# Redesigning a minibinder for an LprI-like protein from Pelagibacterium

The target is a lysozyme inhibitor LprI-like N-terminal domain-containing protein from Pelagibacterium, or possibly one domain of it: MKALAIAVSMFIALPATAQDTVTFTTADADLMTVCLADLAEAESPEAVHRQTDCIGAASNVCMDTEEGGYSTVGMVECTARETDWWDSQLNASYTTLGETLDADLFATLQDAQRTWIAYRDQSCGFEYDFWGDGSMRSIAHASCMLEETARRAETLWRYLNPEG

The starting design is an 88-residue minibinder: MEELQKLLKQAAKSPHLKNIQRRLVRPQAKKQGITDDAEADRLFERAFNGIVAGRPGEDGEAFLLFLEAMADFIPSAAEALEAIRTGR

The site is mostly helical. The target offers aromatic rings at Y70, F130 and W131, flexible nonpolar side chains at M63, M75 and M136, and polar partners including N60, D64, E127 and E147. The starting binder meets it with helices 1 and 2 and the stretch from D72 to P75.

All structures and outcomes here come from computation, not experiment. Each round alters the best binder so far, called the parent sequence, and is judged against it.

## Round 1: Q to L at position 21

When you change Q to L at position 21, predicted affinity rises sharply. Q21, in helix 2, has no steady target contact, whereas L21 rests against target M136. The binder also shifts: its K6 and L7 reach target F130, while its S14 lets go of target E127 and F130. The gain may owe as much to removing a polar amide near a nonpolar surface as to the new contact. This variant becomes the parent sequence.

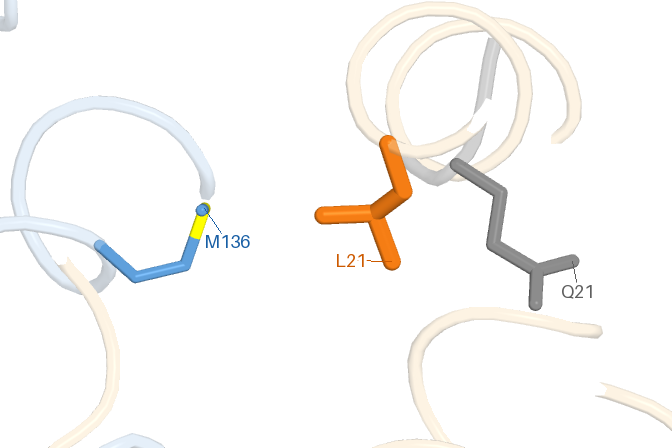
Q to L at position 21 beside target M136, with the old side chain gray, the new one orange and the target blue. Throughout, dashed lines are the polar contacts of just the one model drawn; a bond that most other predictions lack is treated as absent in the text.

## Round 2: A to Q at position 12, L to A at position 17

Against the parent sequence, A to Q at position 12 with L to A at position 17 is predicted to bind far more weakly. Position 12 makes no lasting contact either way. L17, in helix 2, sits against target W131, I139 and A140, while alanine only grazes target M136, S143 and E147. Lost nonpolar packing is the likely cause, although neither change is tested alone. Both are dropped.

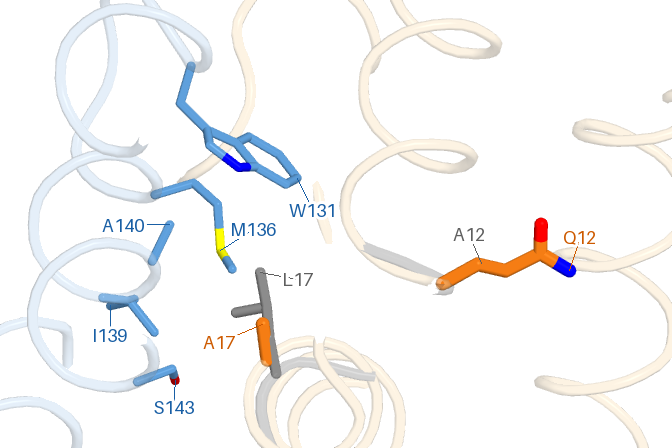
L to A at position 17 and A to Q at position 12, with target W131, M136, I139, A140 and S143.

## Round 3: V to F at position 25, L to I at position 65

The variant with V to F at position 25 and L to I at position 65 is predicted to bind much like the parent sequence. These positions, in helices 2 and 4, have no steady hold on the target before or after, which probably explains the indifference. The parent sequence stays.

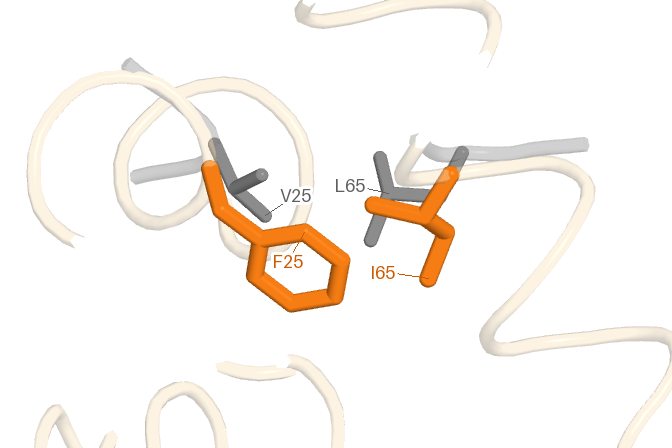
V to F at position 25 and L to I at position 65, with no target residue near enough to draw.

## Round 4: P to H at position 75

Computed affinity after P to H at position 75 stands far below that of the parent sequence. P75, at the start of helix 5, lies against target loop residues D133 and G134. The variant cannot be placed reliably, so its contacts are unknown. Proline's compact ring and restricted backbone may suit this spot better than a larger, polar histidine. Proline is kept.

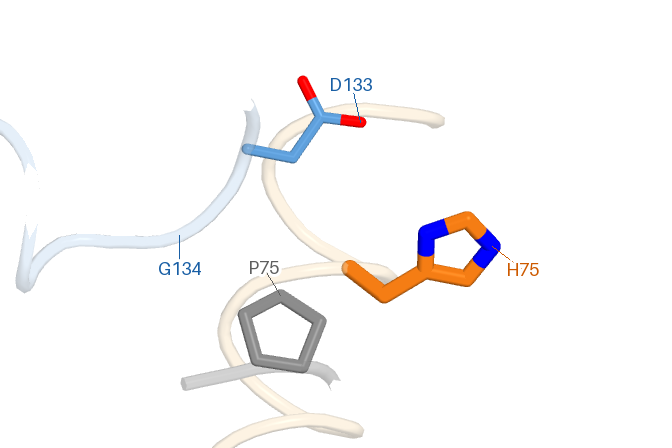
P to H at position 75, overlaid on the parent's pose, with target D133 and G134.

## Round 5: L to M at position 8, P to V at position 27

According to the model, L to M at position 8 with P to V at position 27 likely enhances binding. Neither old residue touches the target steadily in the parent sequence. Now M8, in helix 1, reaches target W131, and V27, in helix 2, meets target Y70. Binder R23 also gains a hydrogen bond to target N60.

Both new side chains cover aromatic surface, and removing proline may steady the helix, but their contributions cannot be separated. Both join L21 in the parent sequence.

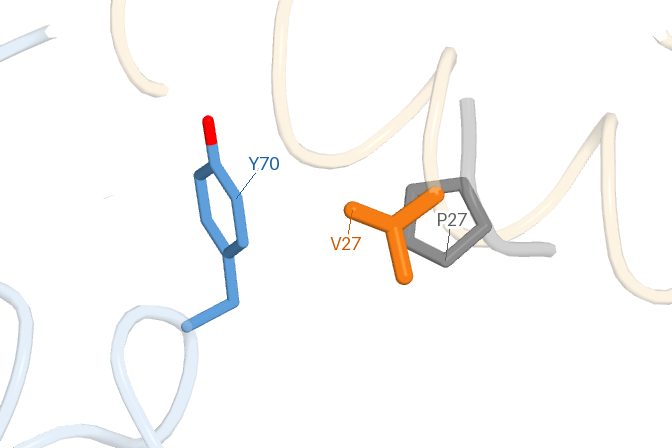
P to V at position 27, with target Y70.

## Round 6: L to G at position 7

When you change L to G at position 7, predicted affinity holds. L7, in helix 1, leans on target F130 and W131, which glycine hardly reaches. Binder K6 and A11 also lose their contacts with these rings. The contacts do not explain why this costs so little: touching the target need not mean contributing much. Leucine stays.

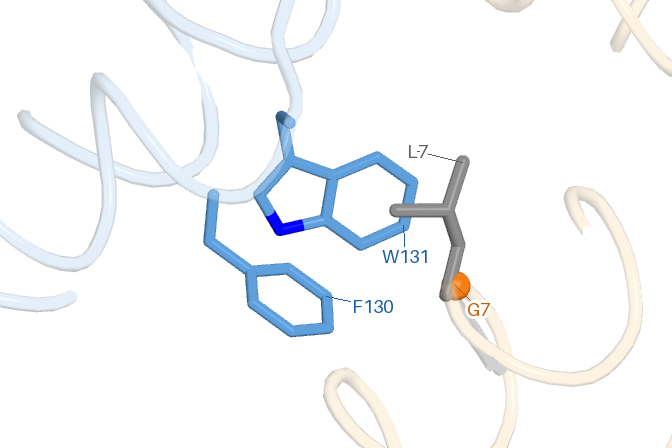
L to G at position 7, with target F130 and W131.

## Round 7: Q to I at position 10, L to I at position 17

Compared with the parent sequence, Q to I at position 10 with L to I at position 17 gives weaker predicted binding. In helix 1, I10 still touches target F130 but cannot make glutamine's hydrogen bond to target E127. I17 retains target W131 and A140 while trading I139 for S143, and binder H16 loses its hydrogen bond to target S59. Either the missing polar links or isoleucine's different branching could be responsible. Neither change is kept.

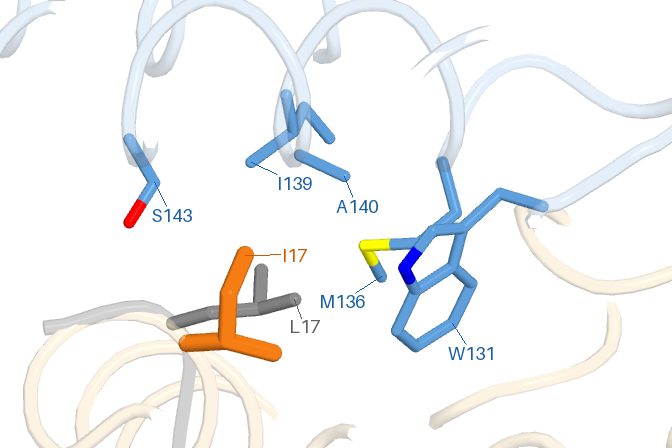
L to I at position 17, with target W131, M136, I139, A140 and S143.

## Round 8: K to A at position 6, P to A at position 15

The variant with K to A at position 6 and P to A at position 15 roughly matches the parent sequence in modelled binding. Shortening K6, in helix 1, gives up most of its contact with target F130. In helix 2, P15 only brushes target E147, whereas A15 hydrogen-bonds to it through the backbone. These effects may cancel, or both may be small. The parent sequence is unchanged.

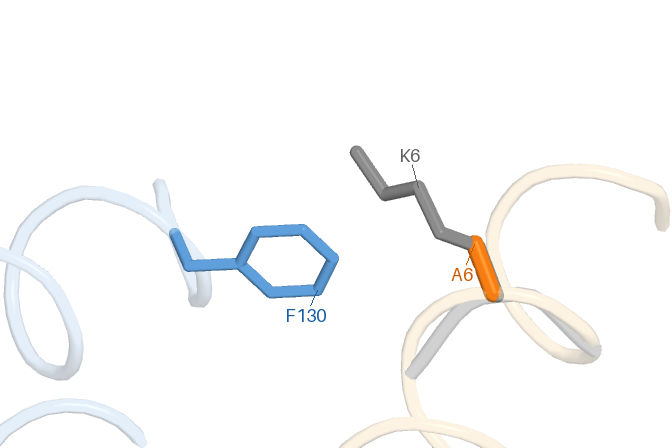
K to A at position 6, with target F130.

## Round 9: K to T at position 6, F to R at position 73

Predicted affinity after K to T at position 6 and F to R at position 73 stands far below that of the parent sequence. Originally K6 touches target F130, while loop residue F73 nestles against target M75 and M136 and makes backbone-to-backbone hydrogen bonds with target S135 and M136. No dependable arrangement emerges for the variant. Since position 6 tolerates alanine in round 8, the likelier culprit is a charged arginine facing methionines. Both changes are discarded.

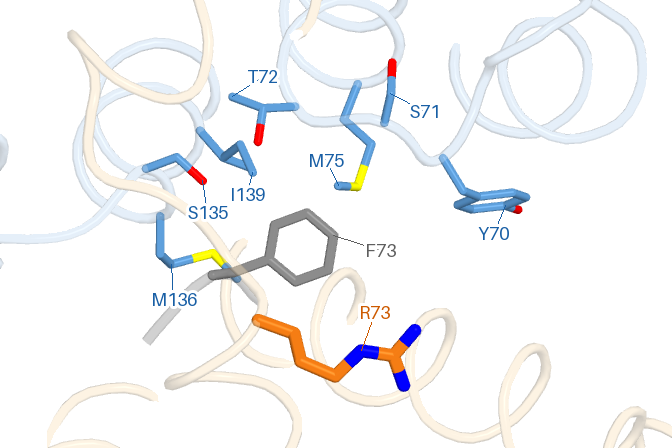
F to R at position 73, overlaid on the parent's pose, with target residues including M75, S135 and M136.

## Round 10: H to W at position 16, L to W at position 21

The model suggests that H to W at position 16 with L to W at position 21 likely diminishes binding. H16, in helix 2, fits among target I55, T79, L146 and E147 and hydrogen-bonds to target S59 and S143. W16 spreads over more surface but exchanges those bonds for one to target T79. W21 keeps target M136 and adds target W131, which binder M8 releases. Extra bulk may be a poor substitute for histidine's polar fit, though either change could be at fault. Neither is retained.

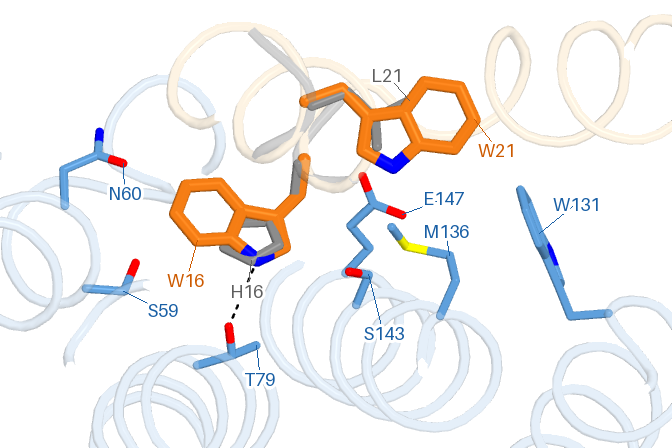
H to W at position 16 and L to W at position 21, with target residues including S59, T79, W131, M136 and S143.

## Round 11: M to R at position 8, F to W at position 73

With M to R at position 8 and F to W at position 73, the binder is expected to hold the target far more loosely. R8 loses methionine's contact with target W131, and several neighbouring helix 1 contacts go too. W73 keeps target M75 and M136 and adds I139, but the backbone bonds to target S135 and M136 disappear. The bigger ring may pry the backbones apart, and the new charge may unsettle helix 1. The parent sequence stands.

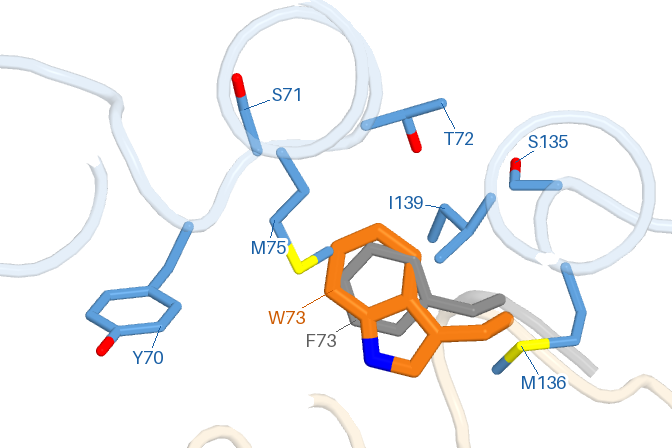
F to W at position 73, with target residues including M75, S135, M136 and I139.

## Round 12: N to D at position 19, L to M at position 21

When you change N to D at position 19 and L to M at position 21, computed affinity holds. In helix 2, aspartate preserves the similarly shaped asparagine's hydrogen bond to target N60. M21 stays on target M136 and also reaches target W131. Both seem to do the jobs of the residues they replace, and neither is carried forward.

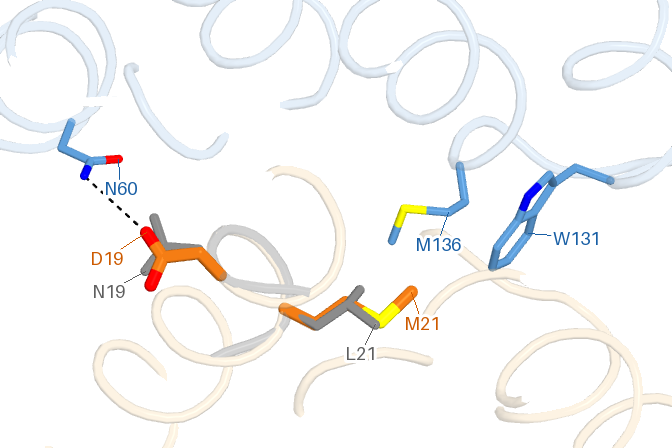
L to M at position 21 and N to D at position 19, with target N60, W131 and M136.

## Round 13: R to A at position 23, I to Y at position 74

Against the parent sequence, R to A at position 23 with I to Y at position 74 is predicted to be weaker. R23, in helix 2, hydrogen-bonds to target N60 and Y70 and forms a salt bridge with target D64. Alanine retains only packing against Y70. In the binder's loop, I74 fits against target W131 and M136, while tyrosine merely skims target W131 and D133. Either the polar or the nonpolar loss could explain the decline. Both changes are dropped.

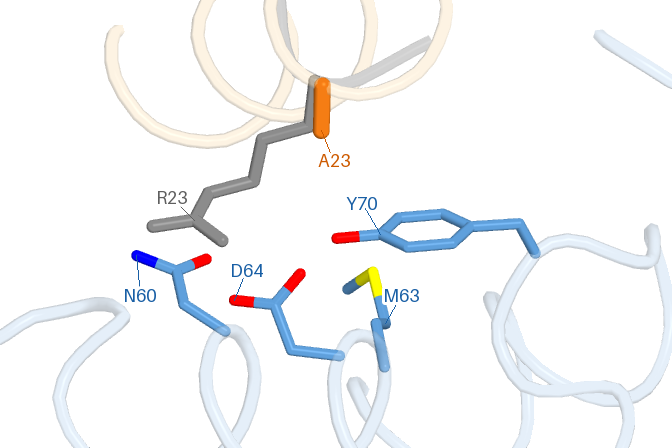
R to A at position 23, with target N60, M63, D64 and Y70.

## Round 14: L to F at position 7

The variant with L to F at position 7 is about equal to the parent sequence in predicted binding. Phenylalanine meets target F130 and W131 just as leucine does. Together with round 6, this suggests that size matters little here. Leucine remains.

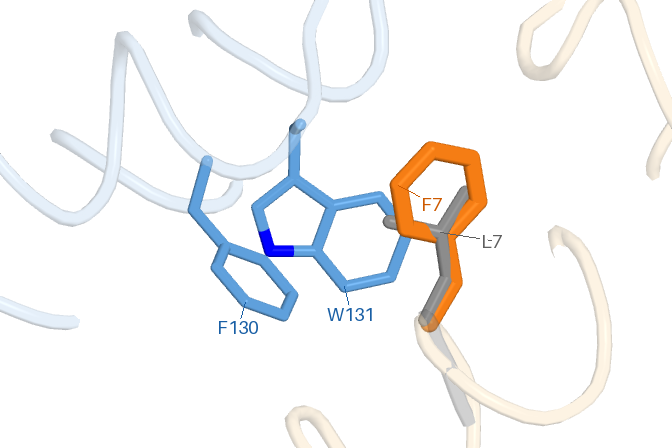
L to F at position 7, with target F130 and W131.

## Round 15: L to A at position 21

Modelled affinity after L to A at position 21 stands about level with that of the parent sequence. Alanine gives up the contact with target M136, so that contact appears dispensable in this background. The gain in round 1 may therefore come mainly from removing glutamine. L21 stays.

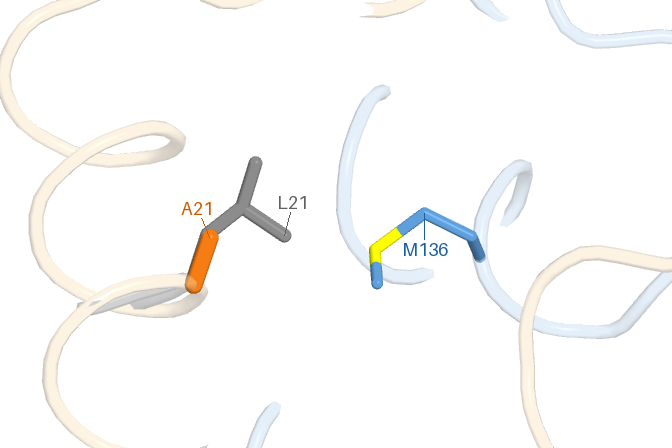
L to A at position 21, with target M136.

## Round 16: P to G at position 15, I to F at position 20

By the model's account, P to G at position 15 with I to F at position 20 likely diminishes binding greatly. G15 loses proline's faint touch on target E147. I20, in helix 2, sits against target M63 and I139, and F20 adds target M75. The binder shifts, pulling its K6 and L7 off target F130, though its S14 gains target E127 and W131. The ring may be too bulky, or glycine may loosen the helix. Neither change is kept.

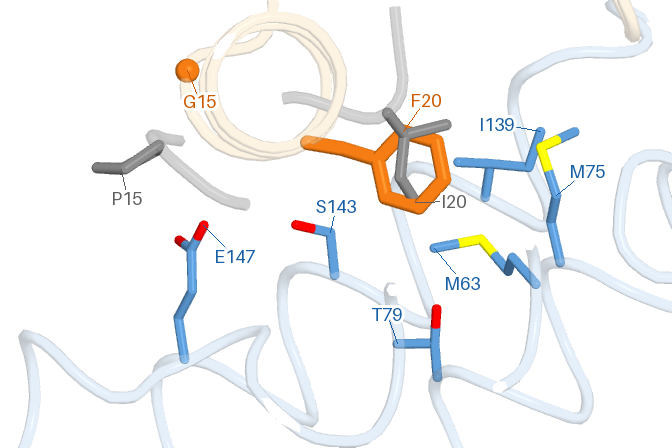
I to F at position 20 and P to G at position 15, with target residues including M63, M75, I139 and E147.

## The resulting design

The best design comes from round 5 and carries L to M at position 8, Q to L at position 21 and P to V at position 27. It is predicted to bind far better than the start, with a confidently modelled interface.

Its sequence is: MEELQKLMKQAAKSPHLKNILRRLVRVQAKKQGITDDAEADRLFERAFNGIVAGRPGEDGEAFLLFLEAMADFIPSAAEALEAIRTGR

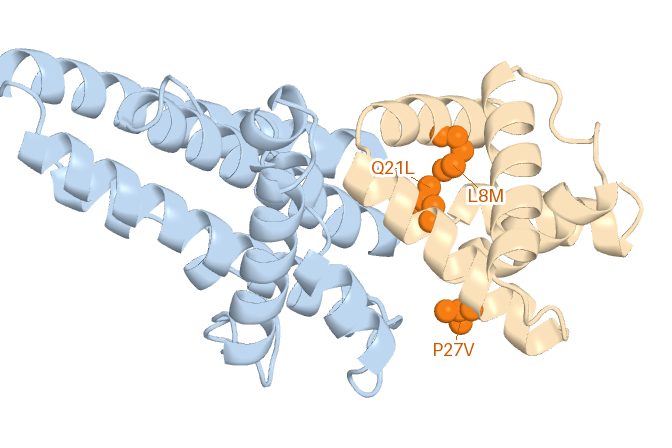
The whole final complex, target pale blue and binder pale orange, with side chains that differ from the start as orange spheres.

## What this target wants

The predictions favor an interface carried by binder helix 2 and residues 73 to 75, though much of the evidence comes from paired changes. They prefer medium-sized aliphatic side chains at L17, I20 and I74, phenylalanine at 73 with its backbone paired to the target's, and proline at 75. Polar partners seem useful at binder Q10, H16 and R23, facing target E127, S59 and S143, and N60 and D64, respectively. Binder M8 and V27 are favored as a pair. Position 21 accepts leucine, methionine or alanine, and position 7 is permissive.

The predictions disfavor glutamine at 21, histidine at 75, and variants that shrink 17 or 23, put arginine at 8 or 73, or introduce bulkier rings at 16, 20, 73 or 74.